Nanobody variants against a bacterial thioredoxin domain-containing protein

The target is a thioredoxin domain-containing protein from bacteria, and the sequence here may cover just one domain. Its site combines loops with neighbouring helical residues.

Target sequence: MGGRPERKRDSTSGASAVRAFERLTEGDFHHRIARTAGIAVVLFTAPHCGACRRWRQLLPSVLDETVDALYEVDVSEATGVARYFEIFHLPTIYLYRDGRFHAELQCPPQAALIRAATRALLDAPAQDEPG

Starting nanobody: EVQLVESGGGLVKPGGSLRLSCAASGRTISTYNMAWFRQAPGKEREFVSAILFYGFTYYADSVKGRFTISRDNAKNSLYLQMNSLRAEDTAVYYCAAVQDSSASFRVGDLDYWGQGTLVTVSS

Co-folded model of the target and the binder:
Amino acid sequence: MGGRPERKRDSTSGASAVRAFERLTEGDFHHRIARTAGIAVVLFTAPHCGACRRWRQLLPSVLDETVDALYEVDVSEATGVARYFEIFHLPTIYLYRDGRFHAELQCPPQAALIRAATRALLDAPAQDEPG
Amino acid sequence: EVQLVESGGGLVKPGGSLRLSCAASGRTISTYNMAWFRQAPGKEREFVSAILFYGFTYYADSVKGRFTISRDNAKNSLYLQMNSLRAEDTAVYYCAAVQDSSASFRVGDLDYWGQGTLVTVSS
């Protein structure tokens, strides 16, 4: 029984509430990802990550129309997940489609570049899962 | 402020082993990404190995399988076990640290450096 995270958006009011990141832990990462329908983004972070703040700020609004879920994984807490994927740089950003790994997003943290790169990756065949 | 002091360098024959230590002081290094670099005479400082604050390790291709990086957060120390040493491993070895986990392992991206310890591999 899979479920999509719900979108809290009311287009008739004109103000949109962007998606908030949902934190995943070591214990629920694989299960929650596998049950997520549609497009999900996973942002891997840590407390002392200078570049992570910029991405956390940009992703919700920039990809609001593209993604169905936003997840965050703190590698200082979810070390088993970080080892599973062999995460060697932060931030690391993964795209999932219908519960399956699709691609790694790598581009400068600029709205237009993020939109273009995400669109190109989603139009391409899935990459091999890292790790 | 973090201060890094390397030790354990010396003269060793080819095929031998050495263990380098890097003692950190001033702050705990448990949240730092740590690395070893080396610089041979007349060459640029080059990456050897790194250990991320969450334990994941990386090695330059030239040392993979022969060198092992490790850390002991209780002793605030970083180590490099060097086995099967070769003449081309002769260099000054440097310990380095960076707290920003988004930083790469380029020389200019590391915040703190030790003074270095000389390793000479010679018959």
């Amino acid at each position: 029984m899979g479920g999509r995270p719900e979108r809290k958006r009311d287009s008739t009011s004109g103000a949109s509430a962007v998606r908030a990141f949902e934190r995943l832990t070591e214990g629920d990462f694989h299960h929650r990802i596998a049950r997520t329908a549609g497009i999900a983004v996973v942002l891997f972070t840590a407390p002392h990550c200078g570049a992570c703040r910029r991405w956390r700020q940009l992703l919700p609004s920039v990809l609001d129309e593209t993604v169905d879920a936003l997840y965050e994984v703190d590698v200082s807490e979810a070390t088993g997940v970080a080892r599973y994927f062999e995460i060697f740089h932060l931030p690391t950003i993964y795209l999932y489609r219908d519960g399956r790994f699709h691609a790694e997003l790598q581009c400068p943290p600029q709205a237009a570049l993020i939109r273009a790169a995400t669109r190109a990756l989603l139009d391409a065949p899935a990459q091999d899962e890292p790790g | 402020e973090v201060q890094l002091v390397e030790s354990g360098g010396g003269l060793v024959k080819p095929g031998g082993s050495l263990r380098l230590s890097c003692a950190a002081s001033g702050r705990t290094i448990s949240t730092y990404n740590m690395a070893w670099f080396r610089q041979a005479p007349g060459k640029e400082r080059e990456f050897v190995s790194a250990i991320l604050f969450y334990g994941f390790t990386y090695y330059a291709d030239s040392v993979k399988g022969r060198f092992t990086i490790s850390r002991d957060n209780a002793k605030n120390s970083l180590y490099l076990q060097m086995n099967s040493l070769r003449a081309e491993d002769t260099a000054v070895y440097y310990c380095a640290a960076v707290q920003d986990s988004s930083a790469s392992f380029r020389v200019g991206d590391l915040d703190y450096w030790g003074q270095g310890t000389l390793v000479t591999v010679s018959s």

Every structure and binding outcome here is computed from models of the complex rather than measured. Numbering is sequential along each chain, not by an antibody scheme. Each step mutates the running best nanobody, initially the starting design, and is compared with it.

What happens with L to V at position 52 and F to W at position 56, both in the binding loop CDR2?

Prediction: Computed binding drops sharply. Binder L52 rests against target F88, and binder F56 against target E86, but the variant has no reliable modelled placement. Either mutation could be responsible, and neither is kept.

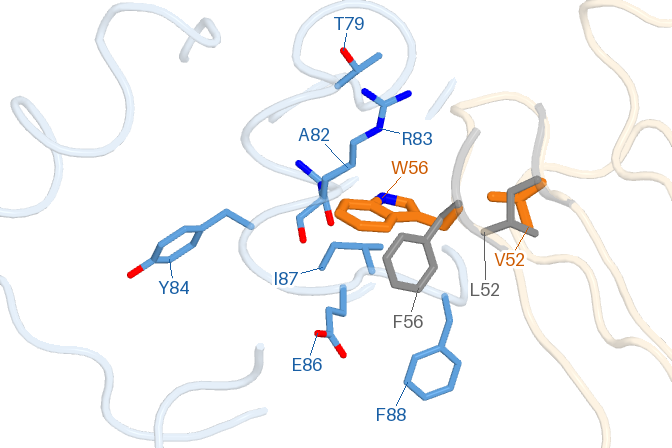
L to V at position 52 and F to W at position 56 are overlaid on the earlier pose near target E86 and F88, with old side chains gray, new ones orange and target residues blue. Dashes in these pictures mark polar contacts in a single prediction; the text counts only contacts that most of the models share.

What about Y to R at position 58, also in CDR2?

Prediction: Computed binding goes up greatly, making this the running best. Both side chains lie against target F88, so the contacts alone do not explain the gain. Arginine's positive charge may interact favorably with the face of that aromatic ring.

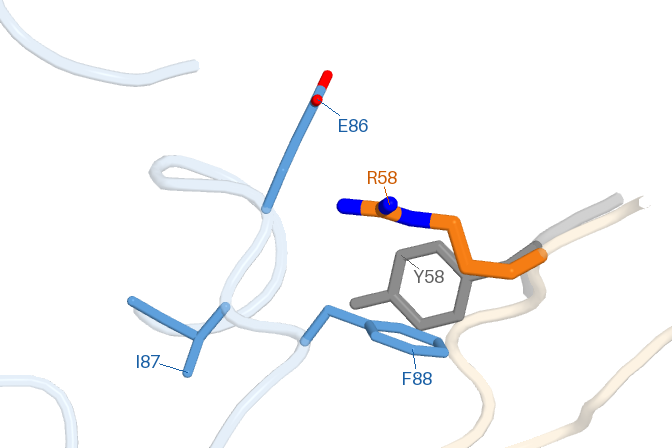
Y to R at position 58 is shown with target E86, I87 and F88.

How does F to V at position 53 in CDR2 fare?

Prediction: There is a large fall in computed binding, so F53 stays. Its ring sits against target A46 and S76, whereas the valine variant cannot be placed with confidence. Valine may be too short to cover that surface.

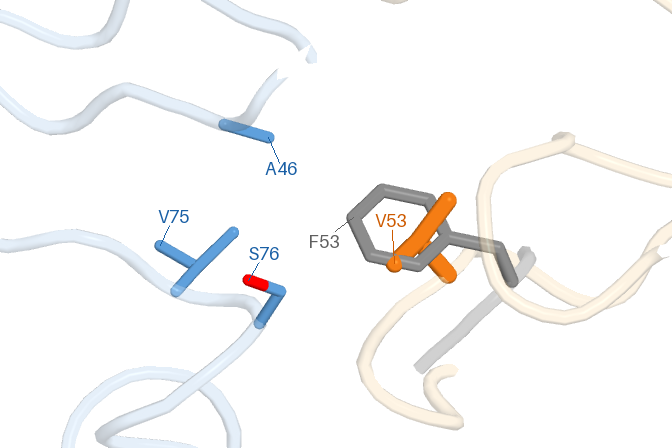
F to V at position 53 appears beside target A46, V75 and S76.

What follows from F to N at position 56?

Prediction: Computed binding rises, and N56 joins the running best. The phenylalanine leans on target E86 and F88, while asparagine hydrogen-bonds to the backbone of target A82 and I87 and touches R83. An amide can both donate and accept hydrogen bonds, which probably suits this exposed backbone.

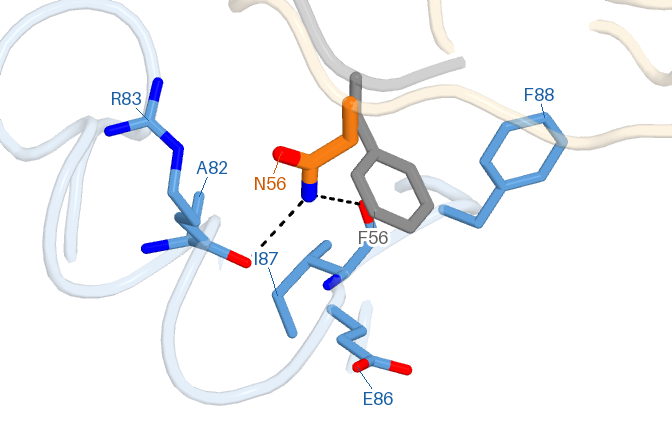
F to N at position 56 is drawn among target A82, R83, E86, I87 and F88.

Over in CDR3, what does Q to N at position 99 do?

Prediction: Computed binding goes down, and Q99 remains. Glutamine lies against target H48, which asparagine only grazes. The amide is the same but the chain is a carbon shorter, suggesting that reach matters.

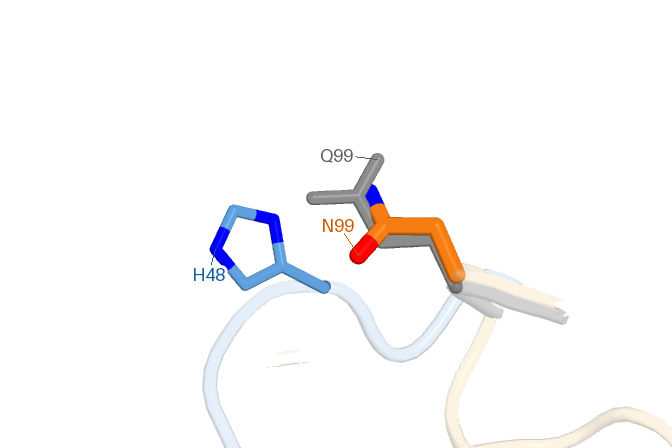
Q to N at position 99 is shown with target H48.

What if T to S at position 31, in CDR1, accompanies L to S at position 52?

Prediction: Computed binding is about unchanged, and the pair is not adopted. Binder position 31 nearly loses its contact with target H48, while position 52 still meets target F88. New contacts may compensate: binder A50 touches target F88, binder Y54 hydrogen-bonds to that residue's backbone, and binder N56 reaches target E86.

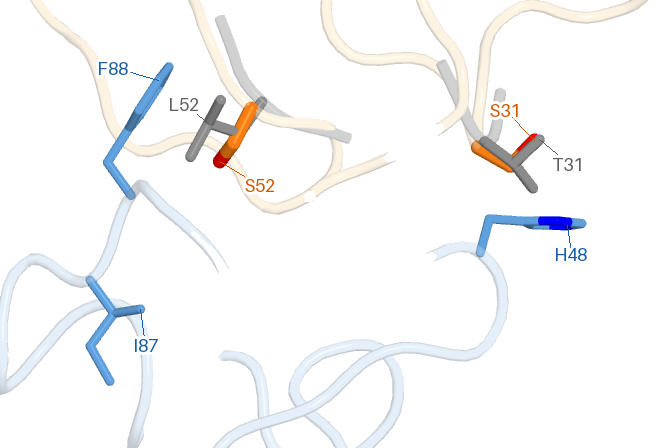
T to S at position 31 and L to S at position 52 appear with target H48, I87 and F88.

How about N to D at position 56?

Prediction: Computed binding falls steeply, so N56 is retained. Asparagine bonds to the backbone of target A82 and I87, but aspartate yields no trustworthy pose to compare. Its charged side chain cannot donate hydrogen bonds and may be repelled by target E86.

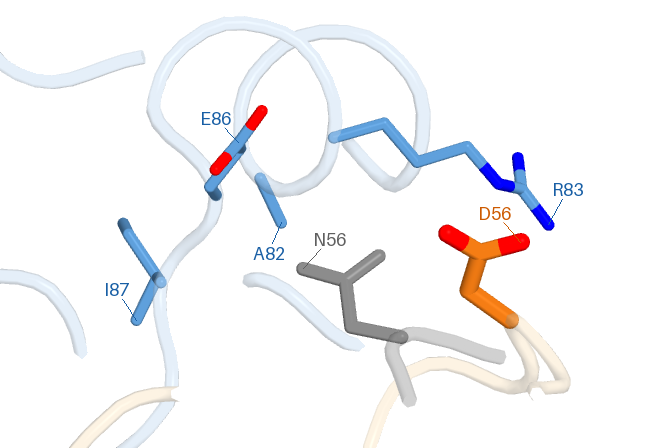
N to D at position 56 is drawn with target A82, R83, E86 and I87.

What comes of L to V at position 52 with S to G at position 104, in CDR3?

Prediction: Computed binding goes up, and both mutations enter the running best. Valine keeps leucine's contact with target F88, and binder N56 gains one with target E86. Position 104 makes no lasting contact before or after, though glycine could alter how the loop bends. The credit cannot be divided, but valine now looks a less likely cause of the fall in the first step.

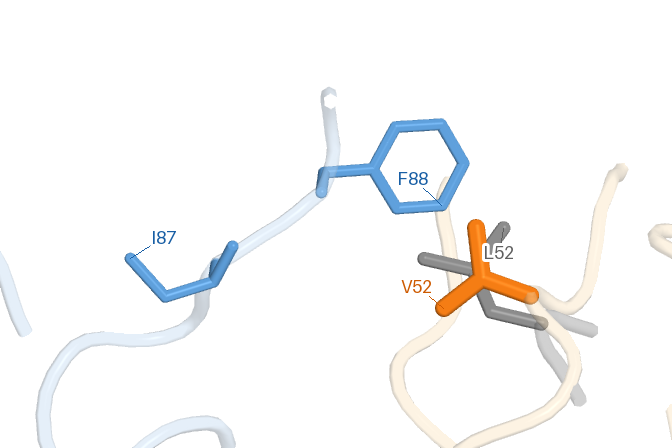
L to V at position 52 is shown beside target I87 and F88.

Where do Y to N at position 54 and T to I at position 57, both in CDR2, lead?

Prediction: Computed binding goes far down, and both are dropped. Binder Y54 nestles against target V75, A82, I87 and L90, with hydrogen bonds to R83 and I87, while binder T57 only brushes target F88. The variant's placement is uncertain. Losing the ring is a plausible cause, though this step does not isolate it.

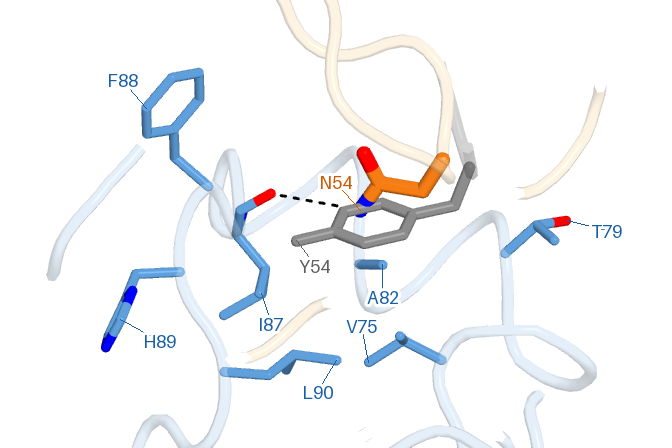
Y to N at position 54 appears among target V75, A82, I87 and L90.

And Q to R at position 99?

Prediction: Computed binding holds roughly level, so glutamine stays. Arginine preserves the contact with target H48 and adds a hydrogen bond to it. That fits a need for reach, while the cost of ordering a flexible, well-hydrated side chain may cancel the bond's benefit.

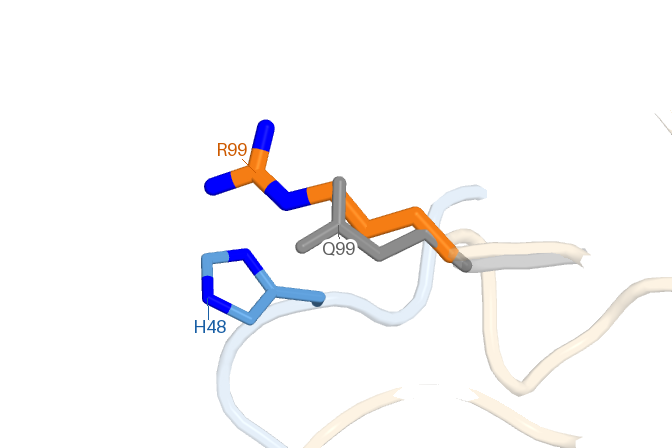
Q to R at position 99 is drawn next to target H48.

What is the effect of Y to V at position 54 with S to E at position 101, in CDR3?

Prediction: The pair lowers computed binding and is set aside. Valine still touches target V75 and A82 but loses I87, L90 and the hydrogen bonds seen with tyrosine. Glutamate keeps serine's bonding to the target H48 backbone, adds a bond to C49 and presses against A46, H48 and C49. Binder A50 also meets target F88, yet these additions bring no net gain.

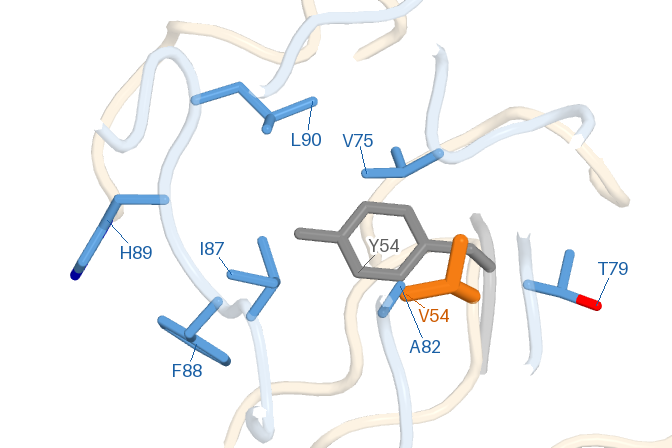
Y to V at position 54 is shown with target V75, A82, I87 and L90.

How do F to P at position 53 and R to N at position 58 play out?

Prediction: Computed binding plunges, leaving the running best unchanged. Proline gives up phenylalanine's hold on target A46, V75 and S76, while asparagine, like arginine, touches target F88. Binder Y54 trades its hydrogen bonds with target R83 and I87 for bonding to the F88 backbone. Binder N56 leaves target R83, and binder S101 meets target C49 and L90. The interface seems to shift, and either mutation may contribute.

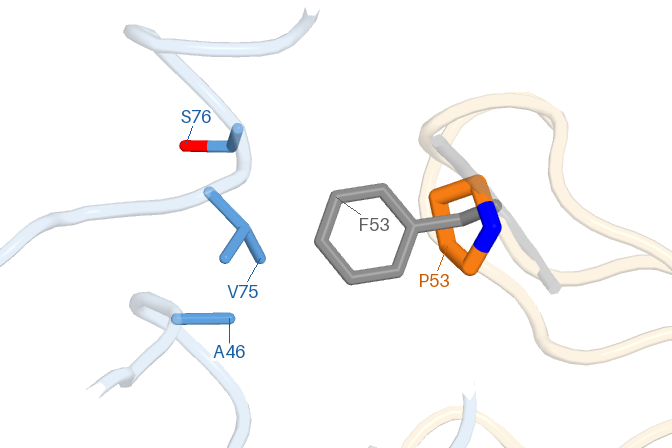
F to P at position 53 appears with target A46, V75 and S76.

What does S to F at position 102, in CDR3, bring?

Prediction: Computed binding drops heavily, and S102 stays. Serine sits against target A51 and hydrogen-bonds to the backbone of G50 and A51, whereas phenylalanine contacts target F88 instead. Binder Y54 and S101 also lose some hydrogen bonding, to target R83 and H48 respectively. This spot probably needs a small polar side chain.

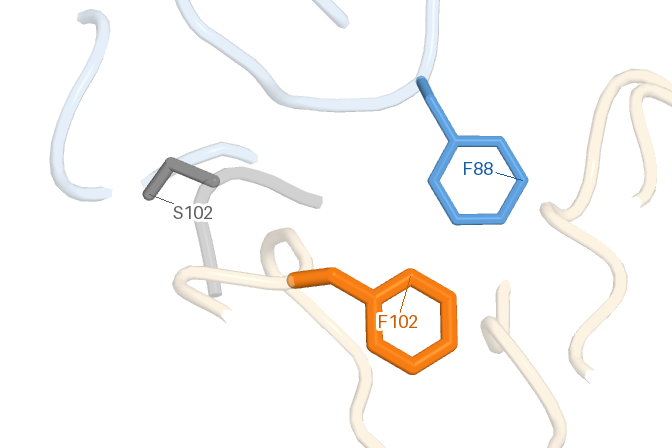
S to F at position 102 is shown near target F88, with the old binder overlaid on the new pose.

What happens with V to I at position 52?

Prediction: Computed binding goes down by a wide margin, so valine is kept. Both residues touch target F88, and binder Y54 even gains contact with target T79. The contacts do not account for this loss.

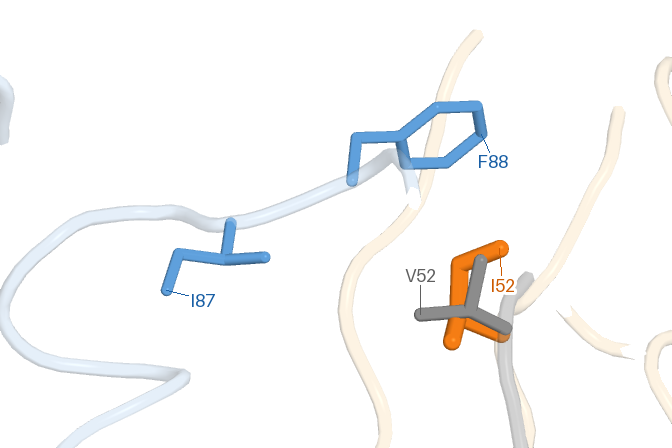
V to I at position 52 is drawn beside target I87 and F88.

How about Y to M at position 54 together with Q to D at position 99?

Prediction: A steep decline in computed binding follows, and neither is carried forward. Methionine covers the same target residues as tyrosine but lacks its hydrogen bond to the I87 backbone. Aspartate, like asparagine earlier, hardly reaches target H48. Binder F53 picks up target L90, while binder N56 loses target R83. Both mutations could carry a cost.

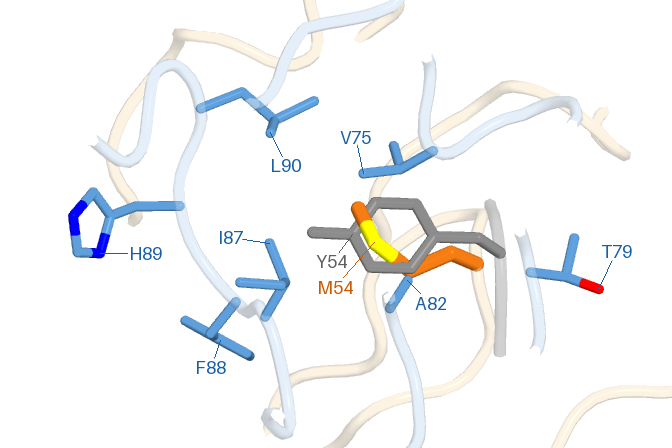
Y to M at position 54 appears amid target V75, A82, I87 and L90.

What does S to E at position 101 do alone?

Prediction: Computed binding decreases, and serine remains. Glutamate retains the hydrogen bonds to the target H48 backbone and adds packing against A46, H48 and C49, but binder Q99 loses its contact with target H48. The larger, charged side chain may crowd this region. The earlier loss with valine at position 54 therefore cannot simply be assigned to valine.

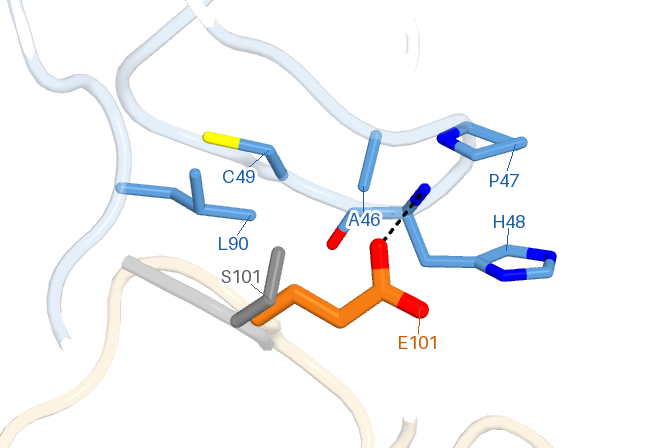
S to E at position 101 is shown with target A46, H48, C49 and L90.

The overall best design carries L to V at position 52, F to N at position 56, Y to R at position 58 and S to G at position 104. Its computed binding is far above the start's, and its interface is modelled with confidence.

Final nanobody: EVQLVESGGGLVKPGGSLRLSCAASGRTISTYNMAWFRQAPGKEREFVSAIVFYGNTRYADSVKGRFTISRDNAKNSLYLQMNSLRAEDTAVYYCAAVQDSSAGFRVGDLDYWGQGTLVTVSS

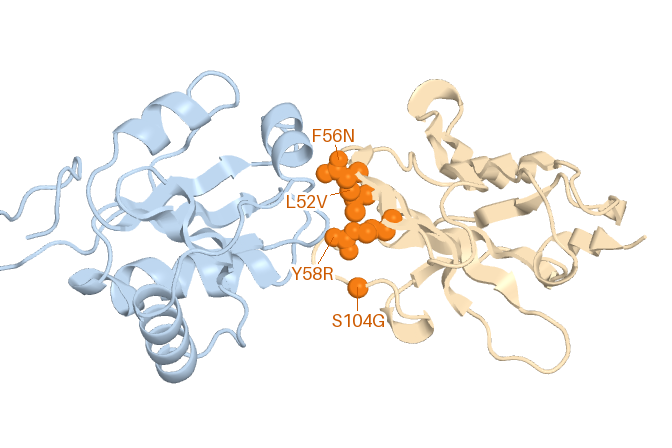
The whole final complex shows the target in pale blue and the binder in pale orange, with side chains that differ from the start as orange spheres.

What, then, does this target want from a binder? In CDR2, the predictions favor aromatic rings at positions 53 and 54: phenylalanine over target A46, V75 and S76, and tyrosine against target V75, A82, I87 and L90. They favor a neutral amide at binder position 56 to bond with the target backbone, and arginine at 58 beside target F88. Valine at binder position 52 also meets that ring, though its benefit appears only alongside glycine at 104.

In CDR3, the predictions favor a side chain at position 99 long enough to reach target H48, and small polar residues, D100, S101 and S102, to hydrogen-bond with the target backbone at H48, G50 and A51. They argue against isoleucine at binder position 52, a small side chain at 53, a short one at 99, negative charge at 56 or 101, and a bulky ring at 102.